A lysine on an exposed loop, ringed by antibody carboxylates, was the most distinctive residue of this site. The target was a bacterial UPF0033 domain-containing protein, and the binder an antibody Fv. All structures and binding outcomes here were predicted by computation, and none was measured in an experiment.

Target sequence: MSREIRVDKILDVKGLSCPGPTVLTMKALEGMKKGKVLQVIANDTSTRLAIPSLCMNTGYELLEFREDEGTLYFFIKS

Starting design: VH: QVQLVQSGAEVKKPGASVKVSCKASGYTFTHDEINWVRQAPGQGLEWMGDIYAGDGDTQYDKKFQGRVTMTRDTSISTAYMELSRLRSDDTAVYYCARQQATRFLSNMDIVWGQGTTVTVSS VL: DIQMTQSPSFLSASVGDRVTITCRASQGIARSLAWYQQKPEKAPKRLIYAASNLESGVPSRFSGSGSGTEFTLTISSLQPEDFATYYCQQDLGPGVTFGQGTKLEIK

This is the structural model for those sequences.
């Protein structure tokens, strides 16, 4: 049974390819209060590596990654 | 049955301050942000800022920086917006609004207070 | 700062018409856009969030589309109760910006 994750903000970047999803993820996180959860929704397969790398490089915590029918969901603590 | 109930209408003179209250019920007050939005007569919506009720952290639009103070009292689940050095163009309806945090694949809801009319007349 | 510009500012239409309102962002905001309806002397009501997601209880004649910098709100068959002012709103951040509004009058 999947853990239920609170979502404070949704960023839908489906249809965008590198570097769009990562650039906009950073912009959204920088505009959020600390400790909030951003849900990023993407379909560019490069985000499978790029968004976790962004989190590792910036110190934002990637709480969970989910994938469903080609759609990628990232939950990031700001 | 989430509700935001605001304080009543105010009439103020230029140079005064006004403090509008927004009492929340039907949810855990400390888990969400309260936004303040105003609307002058015949004009559009203007975001003023927000406050996280959990820790009191605020963000203000630059237009109001230095004149607005947003606070809350968690013991009575009430948010406040205070605007100082009032002028006639601050005449507006002031709204509080709460965006509910959501869960994966669930809708996000927003709830508005009923609005508080503030009239600033010389 | 992200500026939001709506077009048209004023629109007059008949019951049954298809109505389209546009919103342009000064920079790319992906789908971080909402649409609000406001009737006279009432608080705004959110109709659509994340560009295309319809709020619960909002009639299916309302739809939203777009991403990046250009967005549309469409009412497929205008009803008498749809006369209102409509606002777009970005929430990519920081902060929130509303468009200037589109007043829709029903003939």
């Amino acid at each position: 049974m999947s853990r239920e994750i609170r979502v404070d903000k949704i960023l839908d970047v489906k249809g965008l390819s590198c570097p769009g999803p990562t650039v906009l993820t950073m912009k959204a996180l920088e505009g959020m209060k600390k400790g909030k959860v951003l849900q990023v929704i993407a379909n560019d397969t490069s985000t499978r590596l790029a968004i976790p790398s962004l989190c590792m490089n910036t110190g934002y915590e990637l709480l969970e990654f989910r994938e469903d029918e080609g759609t990628l969901y990232f939950f990031i603590k700001s | 049955q989430v509700q935001l109930v605001q304080s009543g209408a105010e009439v103020k003179k230029p140079g005064a301050s006004v403090k509008v209250s927004c009492k929340a019920s039907g949810y855990t007050f400390t888990h969400d942000e309260i936004n303040w939005v105003r609307q002058a007569p015949g004009q559009g919506l203007e975001w003023m800022g927000d406050i996280y009720a959990g820790d009191g952290d605020t963000q203000y639009d630059k237009k109001f920086q230095g004149r607005v103070t947003m606070t809350r009292d968690t013991s009575i689940s009430t948010a406040y917006m205070e605007l100082s050095r009032l002028r006639s163009d601050d005449t507006a309806v002031y709204y509080c609004a709460r965006q509910q945090a959501t869960r994966f694949l669930s809708n996000m809801d927003i709830v508005w207070g009923q609005g508080t009319t503030v009239t600033v007349s010389s | 700062d992200i500026q939001m510009t709506q077009s048209p500012s004023f629109l007059s239409a008949s019951v049954g018409d298809r109505v389209t309102i546009t919103c342009r962002a000064s920079q790319g905001i992906a789908r971080s856009l909402a649409w609000y309806q406001q009737k006279p002397e009432k608080a705004p009501k959110r109709l659509i969030y994340a560009a295309s997601n319809l709020e619960s209880g909002v009639p299916s004649r309302f739809s939203g589309s777009g991403s990046g910098t250009e967005f549309t709100l469409t009412i497929s068959s205008l009803q008498p109760e749809d006369f209102a002012t409509y606002y777009c709103q970005q929430d990519l951040g920081p902060g929130v910006t509303f468009g200037q509004g589109t007043k829709l009058e029903i003939k």

Numbering runs sequentially along each chain. H: and L: mark the binder's heavy and light chains, and target residues carry no prefix. At the start, that lysine, Lys33, formed salt bridges with H:Glu33 and H:Asp50. CDR-H3 ran alongside Glu4 to Ile10 and set H:Phe104 against Arg66, Tyr73 and Phe75, while the light chain reached Lys9, Asp12 and Lys27. Each candidate was built on the best variant so far, the working design, and compared with it.

When H:G54D and H:L105H were introduced into the starting design, predicted binding was weakened. H:Gly54 in CDR-H2 had made no lasting contact, and H:Leu105 in CDR-H3 had only grazed Tyr73. The candidate could not be placed reliably on the target, and those sparse contacts did not explain why.

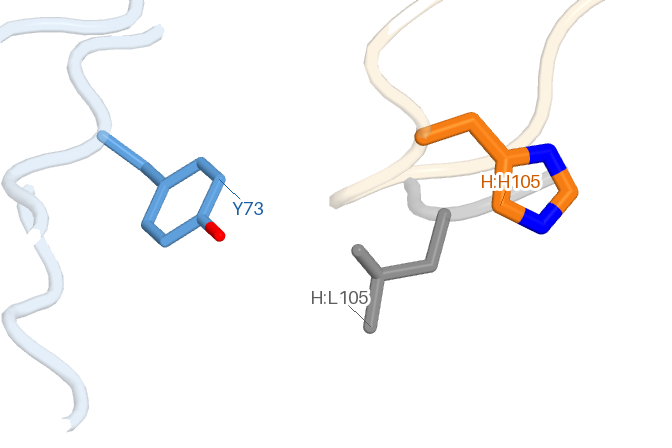
H:L105H beside Tyr73, with the old side chain gray, the new one orange and the target's residues blue. Here and below, any dashes link polar atoms that lie close in one sampled model; only those that persist from model to model count as bonds in the text.

Together, H:T58Q, L:D91Y and L:L92W were expected to lower affinity. In CDR-L3, L:Asp91 and L:Leu92 had made backbone hydrogen bonds with Lys9, and the leucine had rested on Lys27, whereas H:Thr58 had merely brushed Lys33. No dependable complex emerged, perhaps because adjacent large aromatics crowded the light-chain loop.

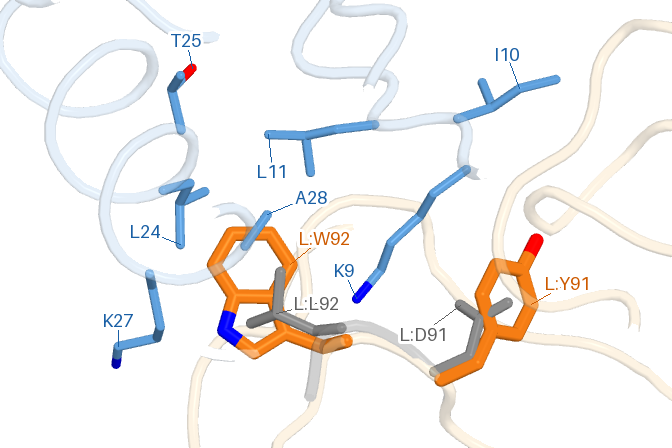
L:L92W and L:D91Y, laid onto the earlier pose near Lys9, Leu24 and Lys27.

With H:Y52D and L:L92F, binding would probably be greatly improved, the prediction indicated. In CDR-H2, H:Tyr52 had leaned on Lys33 and Lys36; the aspartate stayed against Lys36 and formed salt bridges with it and Arg6, although H:Asp32 lost its own bridge to Arg6. L:Phe92 kept the Lys9 bond and spread beyond Lys27 onto Leu11, Leu24 and Ala28, a hydrophobic patch between strand and helix. Nearby, H:Asp55 gained a bridge to Lys36 and L:Pro94 settled on Gly31. Both replacements suited their surroundings, so neither could take sole credit, and both were carried forward.

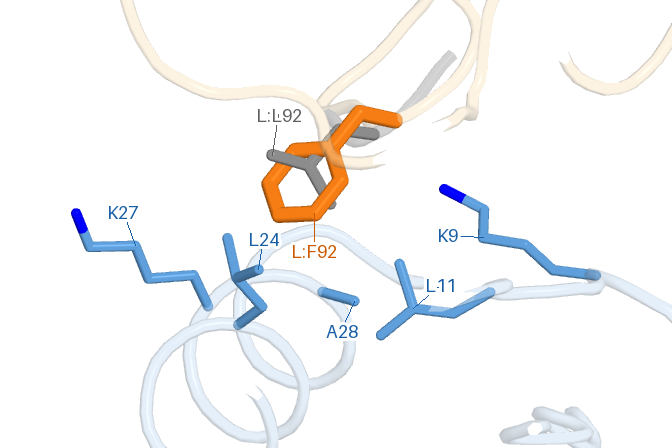
L:L92F among Lys9, Leu11, Leu24, Lys27 and Ala28.

Against this new working design, H:D50W with H:T102V was computed to be far weaker. Tryptophan removed the CDR-H2 salt bridge from H:Asp50 to Lys33, and valine replaced a threonine whose backbone had paired with that of Val7. The lost charge seemed the likelier cause, but the binding geometry was too uncertain to tell.

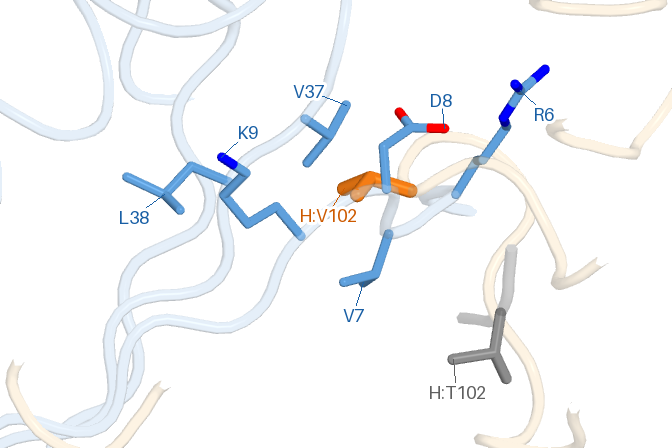
H:T102V, superimposed on the earlier pose near Arg6, Val7 and Asp8.

When H:R103E and L:A30S were introduced, modelled binding was weakened. H:Arg103 in CDR-H3 had formed a salt bridge with Glu4, so glutamate put like charges side by side. L:Ser30 in CDR-L1 gained a hydrogen bond to the Asp12 backbone, but L:Asp91 lost its bond to Lys9. Repulsion plausibly outweighed anything the serine offered.

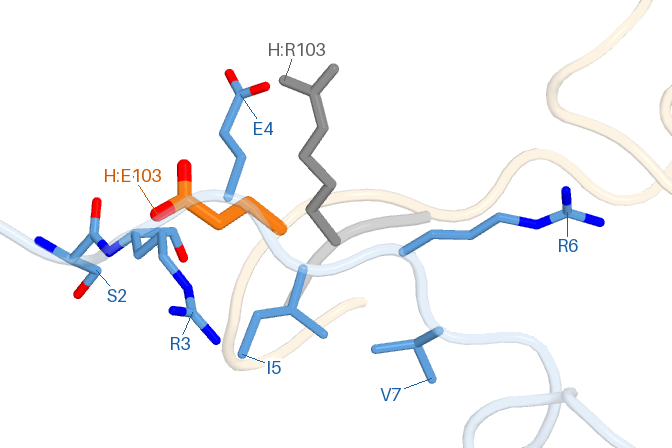
H:R103E beside the target segment from Ser2 to Val7.

H:T30R with L:A30D was expected to lower affinity sharply. H:Thr30 in CDR-H1 had skimmed Arg6, and L:Ala30 had sat lightly against Leu11, Asp12, Val13 and Leu24. Each replacement brought a charge toward one of the same sign, which may be why no convincing complex formed.

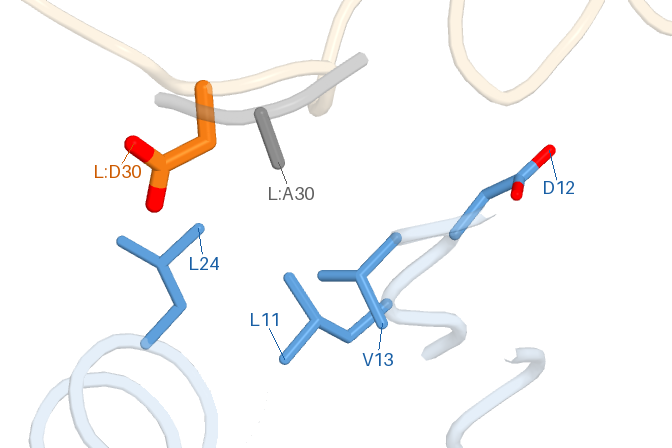
L:A30D with Leu11, Asp12, Val13 and Leu24.

If H:A101V and H:L105E were made, binding was predicted to stay about the same. H:Val101 traded contact with Arg6 for Val7 and Ile10 and took over the backbone pairing with Val7 from H:Thr102. H:Glu105 hydrogen-bonded to Tyr73, but H:Arg103 lost its bridge to Glu4. Gains and losses along CDR-H3 apparently cancelled, and neither replacement was kept.

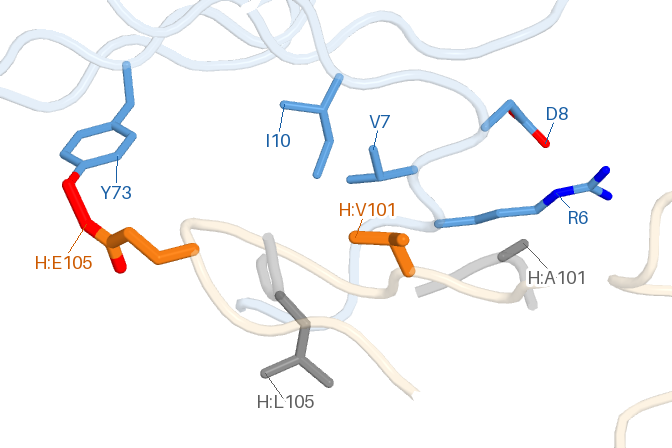
H:A101V and H:L105E with Arg6, Val7, Ile10 and Tyr73.

Compared with the working design, H:D57T with L:S32N was predicted to be weaker. H:Thr57 in CDR-H2 kept the backbone hydrogen bond with Lys33 but no longer lay against that lysine. L:Asn32 added a bond to the Ile10 backbone, where serine had made only slight contact. That seemingly did not repay the loss of a carboxylate near Lys33.

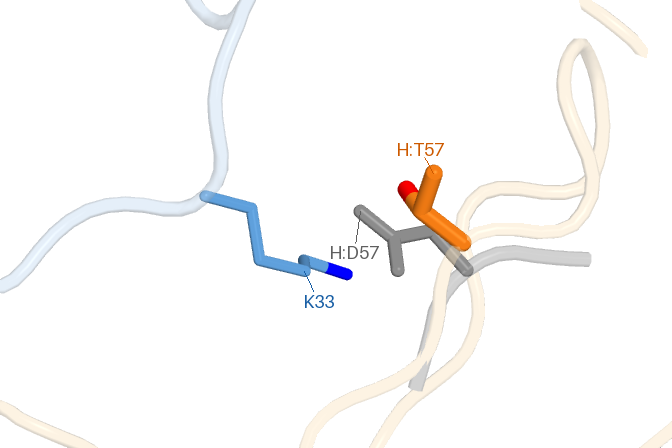
H:D57T next to Lys33.

When H:D50Y and L:G28F went in, computed binding was severely weakened. The bridge from H:Asp50 to Lys33 was removed again, and a bulky ring replaced a CDR-L1 glycine that had just reached Leu24. Either change could have left the Fv without a well-defined position on the target.

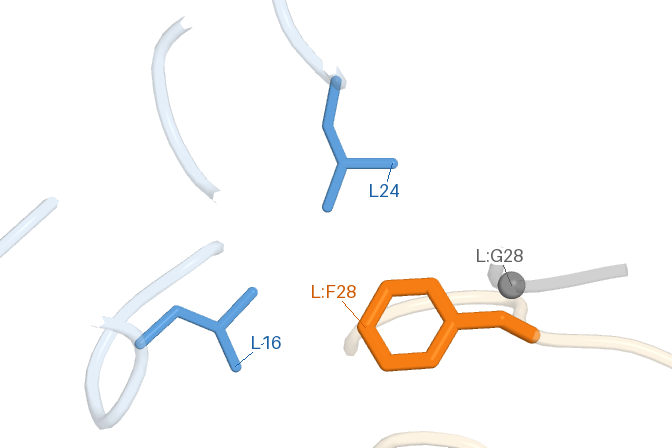
L:G28F with Leu16 and Leu24.

H:D52Y and L:A30M were expected to lower affinity greatly. Restoring tyrosine gave up the bridges to Arg6 and Lys36, while methionine needed more room than alanine beside Leu11 and Leu24. The candidate had no trustworthy pose; since the starting design had accommodated H:Tyr52, crowding by the methionine probably contributed.

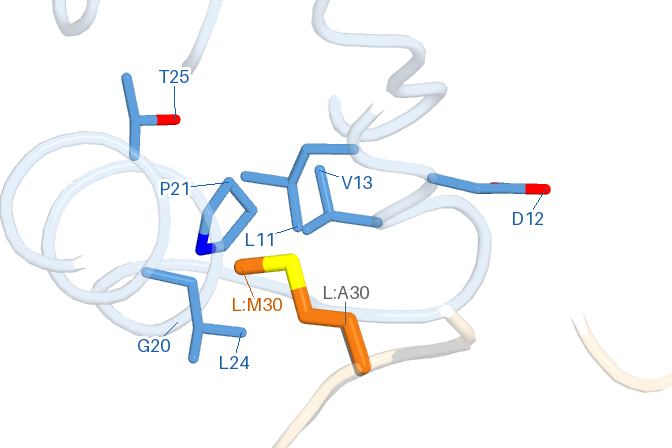
L:A30M, overlaid on the earlier pose near Leu11, Asp12, Val13 and Leu24.

With H:H31E, H:L105H and H:S106D in place, binding was predicted to improve. H:Glu31 in CDR-H1 turned a glancing contact with Arg6 into a backbone hydrogen bond. H:His105 lay against Tyr73, where leucine had only brushed Gln39, and H:Asp106 gave up serine's faint touch on Ile10. H:Glu33 gained a bridge to Lys36 as H:Asp55 lost its own, and H:Asp52 released Arg6. All three replacements were carried forward. The histidine's presence here suggested that H:G54D had been the liability in the first candidate, although the backgrounds differed.

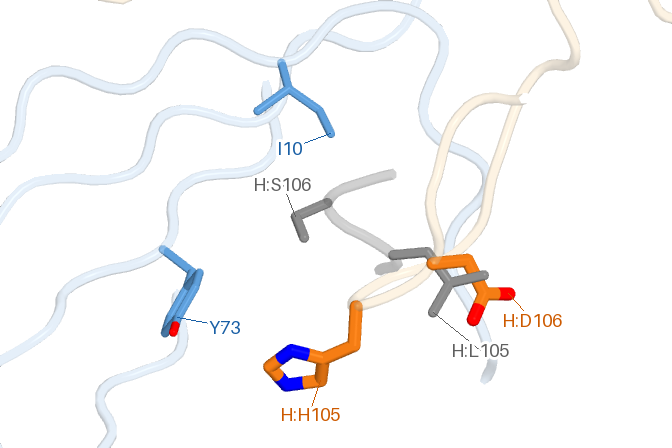
H:L105H and H:S106D with Ile10 and Tyr73.

Set against that working design, H:D50L, L:R31Y and L:D91W were modelled as far weaker. They removed the salt bridges from H:Asp50 to Lys33 and from L:Arg31 to Asp12, and put a large ring where L:Asp91 had bonded to Lys9. With charged partners stripped from both chains and no reliable complex to inspect, the blame could not be divided.

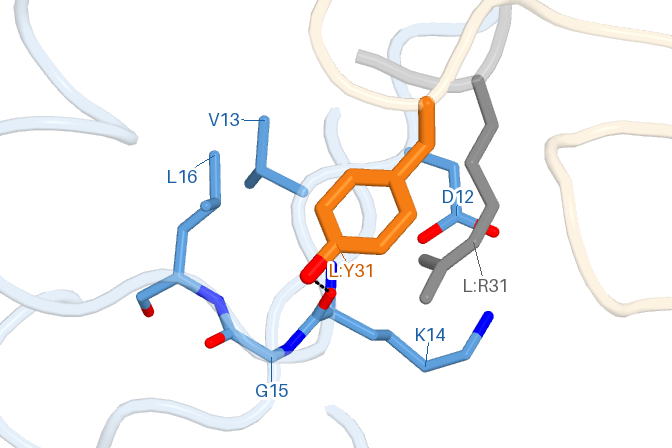
L:R31Y beside the target segment from Asp12 to Leu16.

When H:E31H and H:N107K were introduced, predicted binding was improved. The restored H:His31 kept the backbone bond with Arg6, and H:Lys107 in CDR-H3 just reached Ile10, where asparagine had had no steady partner. The bridges from H:Asp52 to Arg6 and H:Asp55 to Lys36 returned, although H:Asp52 now lay near the like-charged Asp8, H:Glu33 let go of Lys36 and H:Thr102 left Val7. The replaced residues' own contacts explained little, so the benefit may have been indirect. Both joined the working design.

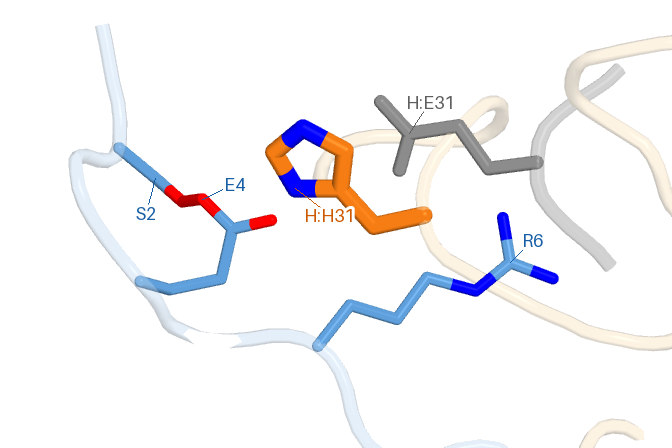
H:E31H with Ser2, Glu4 and Arg6.

H:T58W with H:T102N was expected to lower affinity. Tryptophan, for all its size, touched Lys33 as lightly as threonine had. H:Thr102 had by now settled against Glu4, whereas asparagine only skimmed Glu4 and Gln39, so looser CDR-H3 packing was a possible cause.

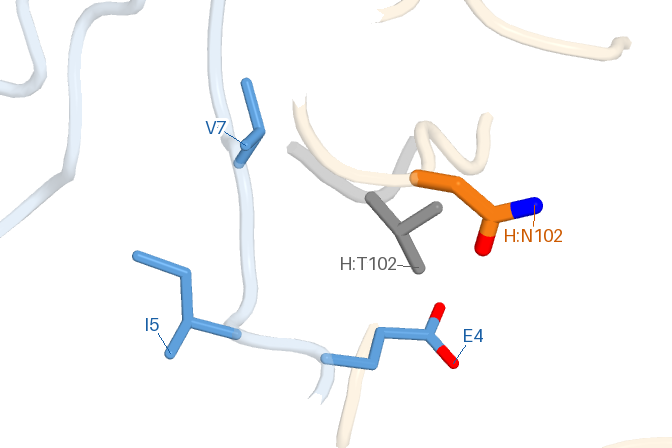
H:T102N with Glu4, Ile5 and Val7.

If H:D52W and H:D57W were made, binding was predicted to be badly compromised. H:Trp52 lay against Asp8 and Lys36, and H:Trp57 against Lys33, but the bridges from H:Asp52 to Arg6 and Lys36 vanished. So did the backbone bonds from H:Asp57 to Lys33 and H:His31 to Arg6. On this basic surface, aromatic bulk appeared a poor substitute for complementary charge.

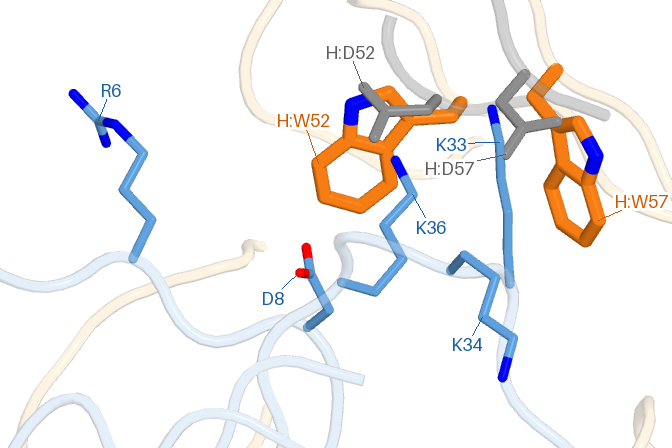
H:D52W and H:D57W with Arg6, Asp8, Lys33 and Lys36.

Relative to the working design, H:H31Y, H:R103L and L:S32V were computed to be far weaker. H:Tyr31 preserved the Arg6 bond, and L:Val32 stayed as marginal to Ile10 and Leu11 as serine. H:Arg103 had by this stage come to lie on Ile5 and Phe75, pairing with the Ile5 backbone and bridging to Glu64. Leucine kept the packing but neither polar interaction, which was probably the main cost; H:Asp57 also stopped resting on Lys33.

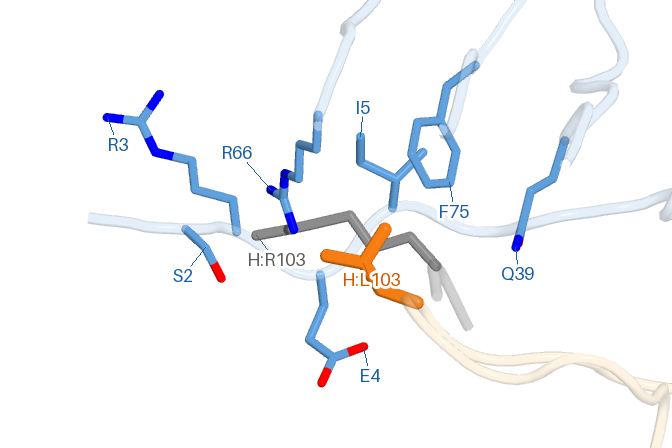
H:R103L with Glu4, Ile5, Arg66 and Phe75.

When L:A30Y and L:R31W were introduced into CDR-L1, modelled binding was greatly weakened. Tryptophan could not reproduce the arginine's salt bridge to Asp12, and tyrosine may have been too large for the alanine's place by Leu11 and Leu24. The complex was too poorly defined to confirm either reading.

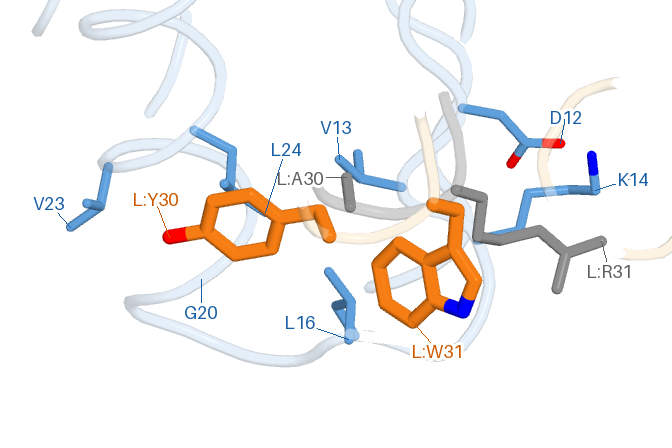
L:R31W and L:A30Y, laid onto the earlier pose near Asp12, Lys14 and Leu24.

H:H31N, H:R103E and H:K107L were expected to lower affinity steeply. H:Asn31 held the Arg6 bond, but H:Glu103 lost Glu64 and Phe75 and scarcely reached Ile5, and H:Leu107 lost the lysine's light touch on Ile10. H:Asp32 and H:Glu33 took over bridges to Arg6 and Lys36 from H:Asp52 and H:Asp55. Charge reversal at H:Arg103 again looked the likeliest culprit, although it was never tested alone.

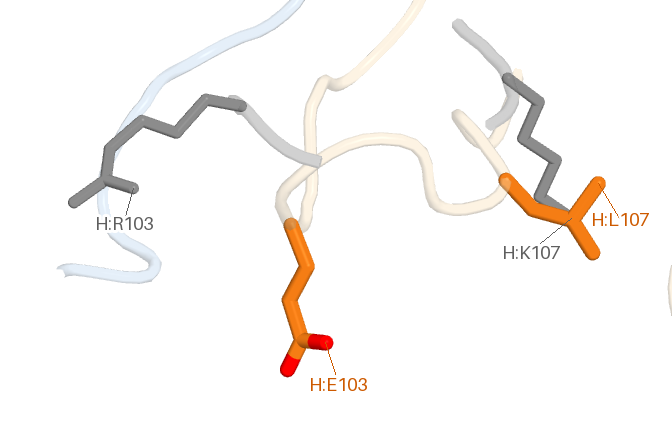
H:R103E and H:K107L, with the old binder laid onto the new pose and no target residue near enough to draw.

The best design overall was therefore the one produced by H:E31H and H:N107K. It differed from the start by H:Y52D, H:L105H, H:S106D, H:N107K and L:L92F, and was predicted to bind far better, through a confidently modelled interface.

Final design: VH: QVQLVQSGAEVKKPGASVKVSCKASGYTFTHDEINWVRQAPGQGLEWMGDIDAGDGDTQYDKKFQGRVTMTRDTSISTAYMELSRLRSDDTAVYYCARQQATRFHDKMDIVWGQGTTVTVSS VL: DIQMTQSPSFLSASVGDRVTITCRASQGIARSLAWYQQKPEKAPKRLIYAASNLESGVPSRFSGSGSGTEFTLTISSLQPEDFATYYCQQDFGPGVTFGQGTKLEIK

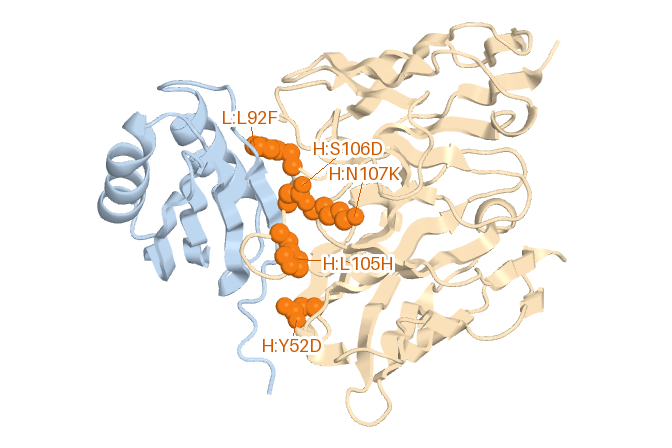
The whole final complex, with the target pale blue, the binder pale orange and the side chains that differ from the start as orange spheres.

The predictions favored a binder that met the target's basic face with small acidic side chains: H:Asp50 and H:Asp57 around Lys33, supported by H:Glu33, with H:Asp52 between Arg6 and Lys36 and H:Asp55 beside Lys36. The acidic spots were best matched by arginines, H:Arg103 at Glu4 or Glu64 and L:Arg31 at Asp12. Aromatic rings suited the hydrophobic patches, with L:Phe92 on Leu11, Leu24 and Ala28, and H:Phe104, which was never varied, on Tyr73 and Phe75. Backbone hydrogen bonds to Ile5, Arg6, Val7, Lys9 and Gln39 completed the interface.

The predictions disfavored exchanging the CDR-H2 aspartates for neutral or bulky residues, removing either arginine, putting a large or acidic side chain in place of L:Ala30, and replacing L:Asp91 with an aromatic. Because every candidate combined replacements, these preferences were inferred from recurring patterns and were not established for any residue alone.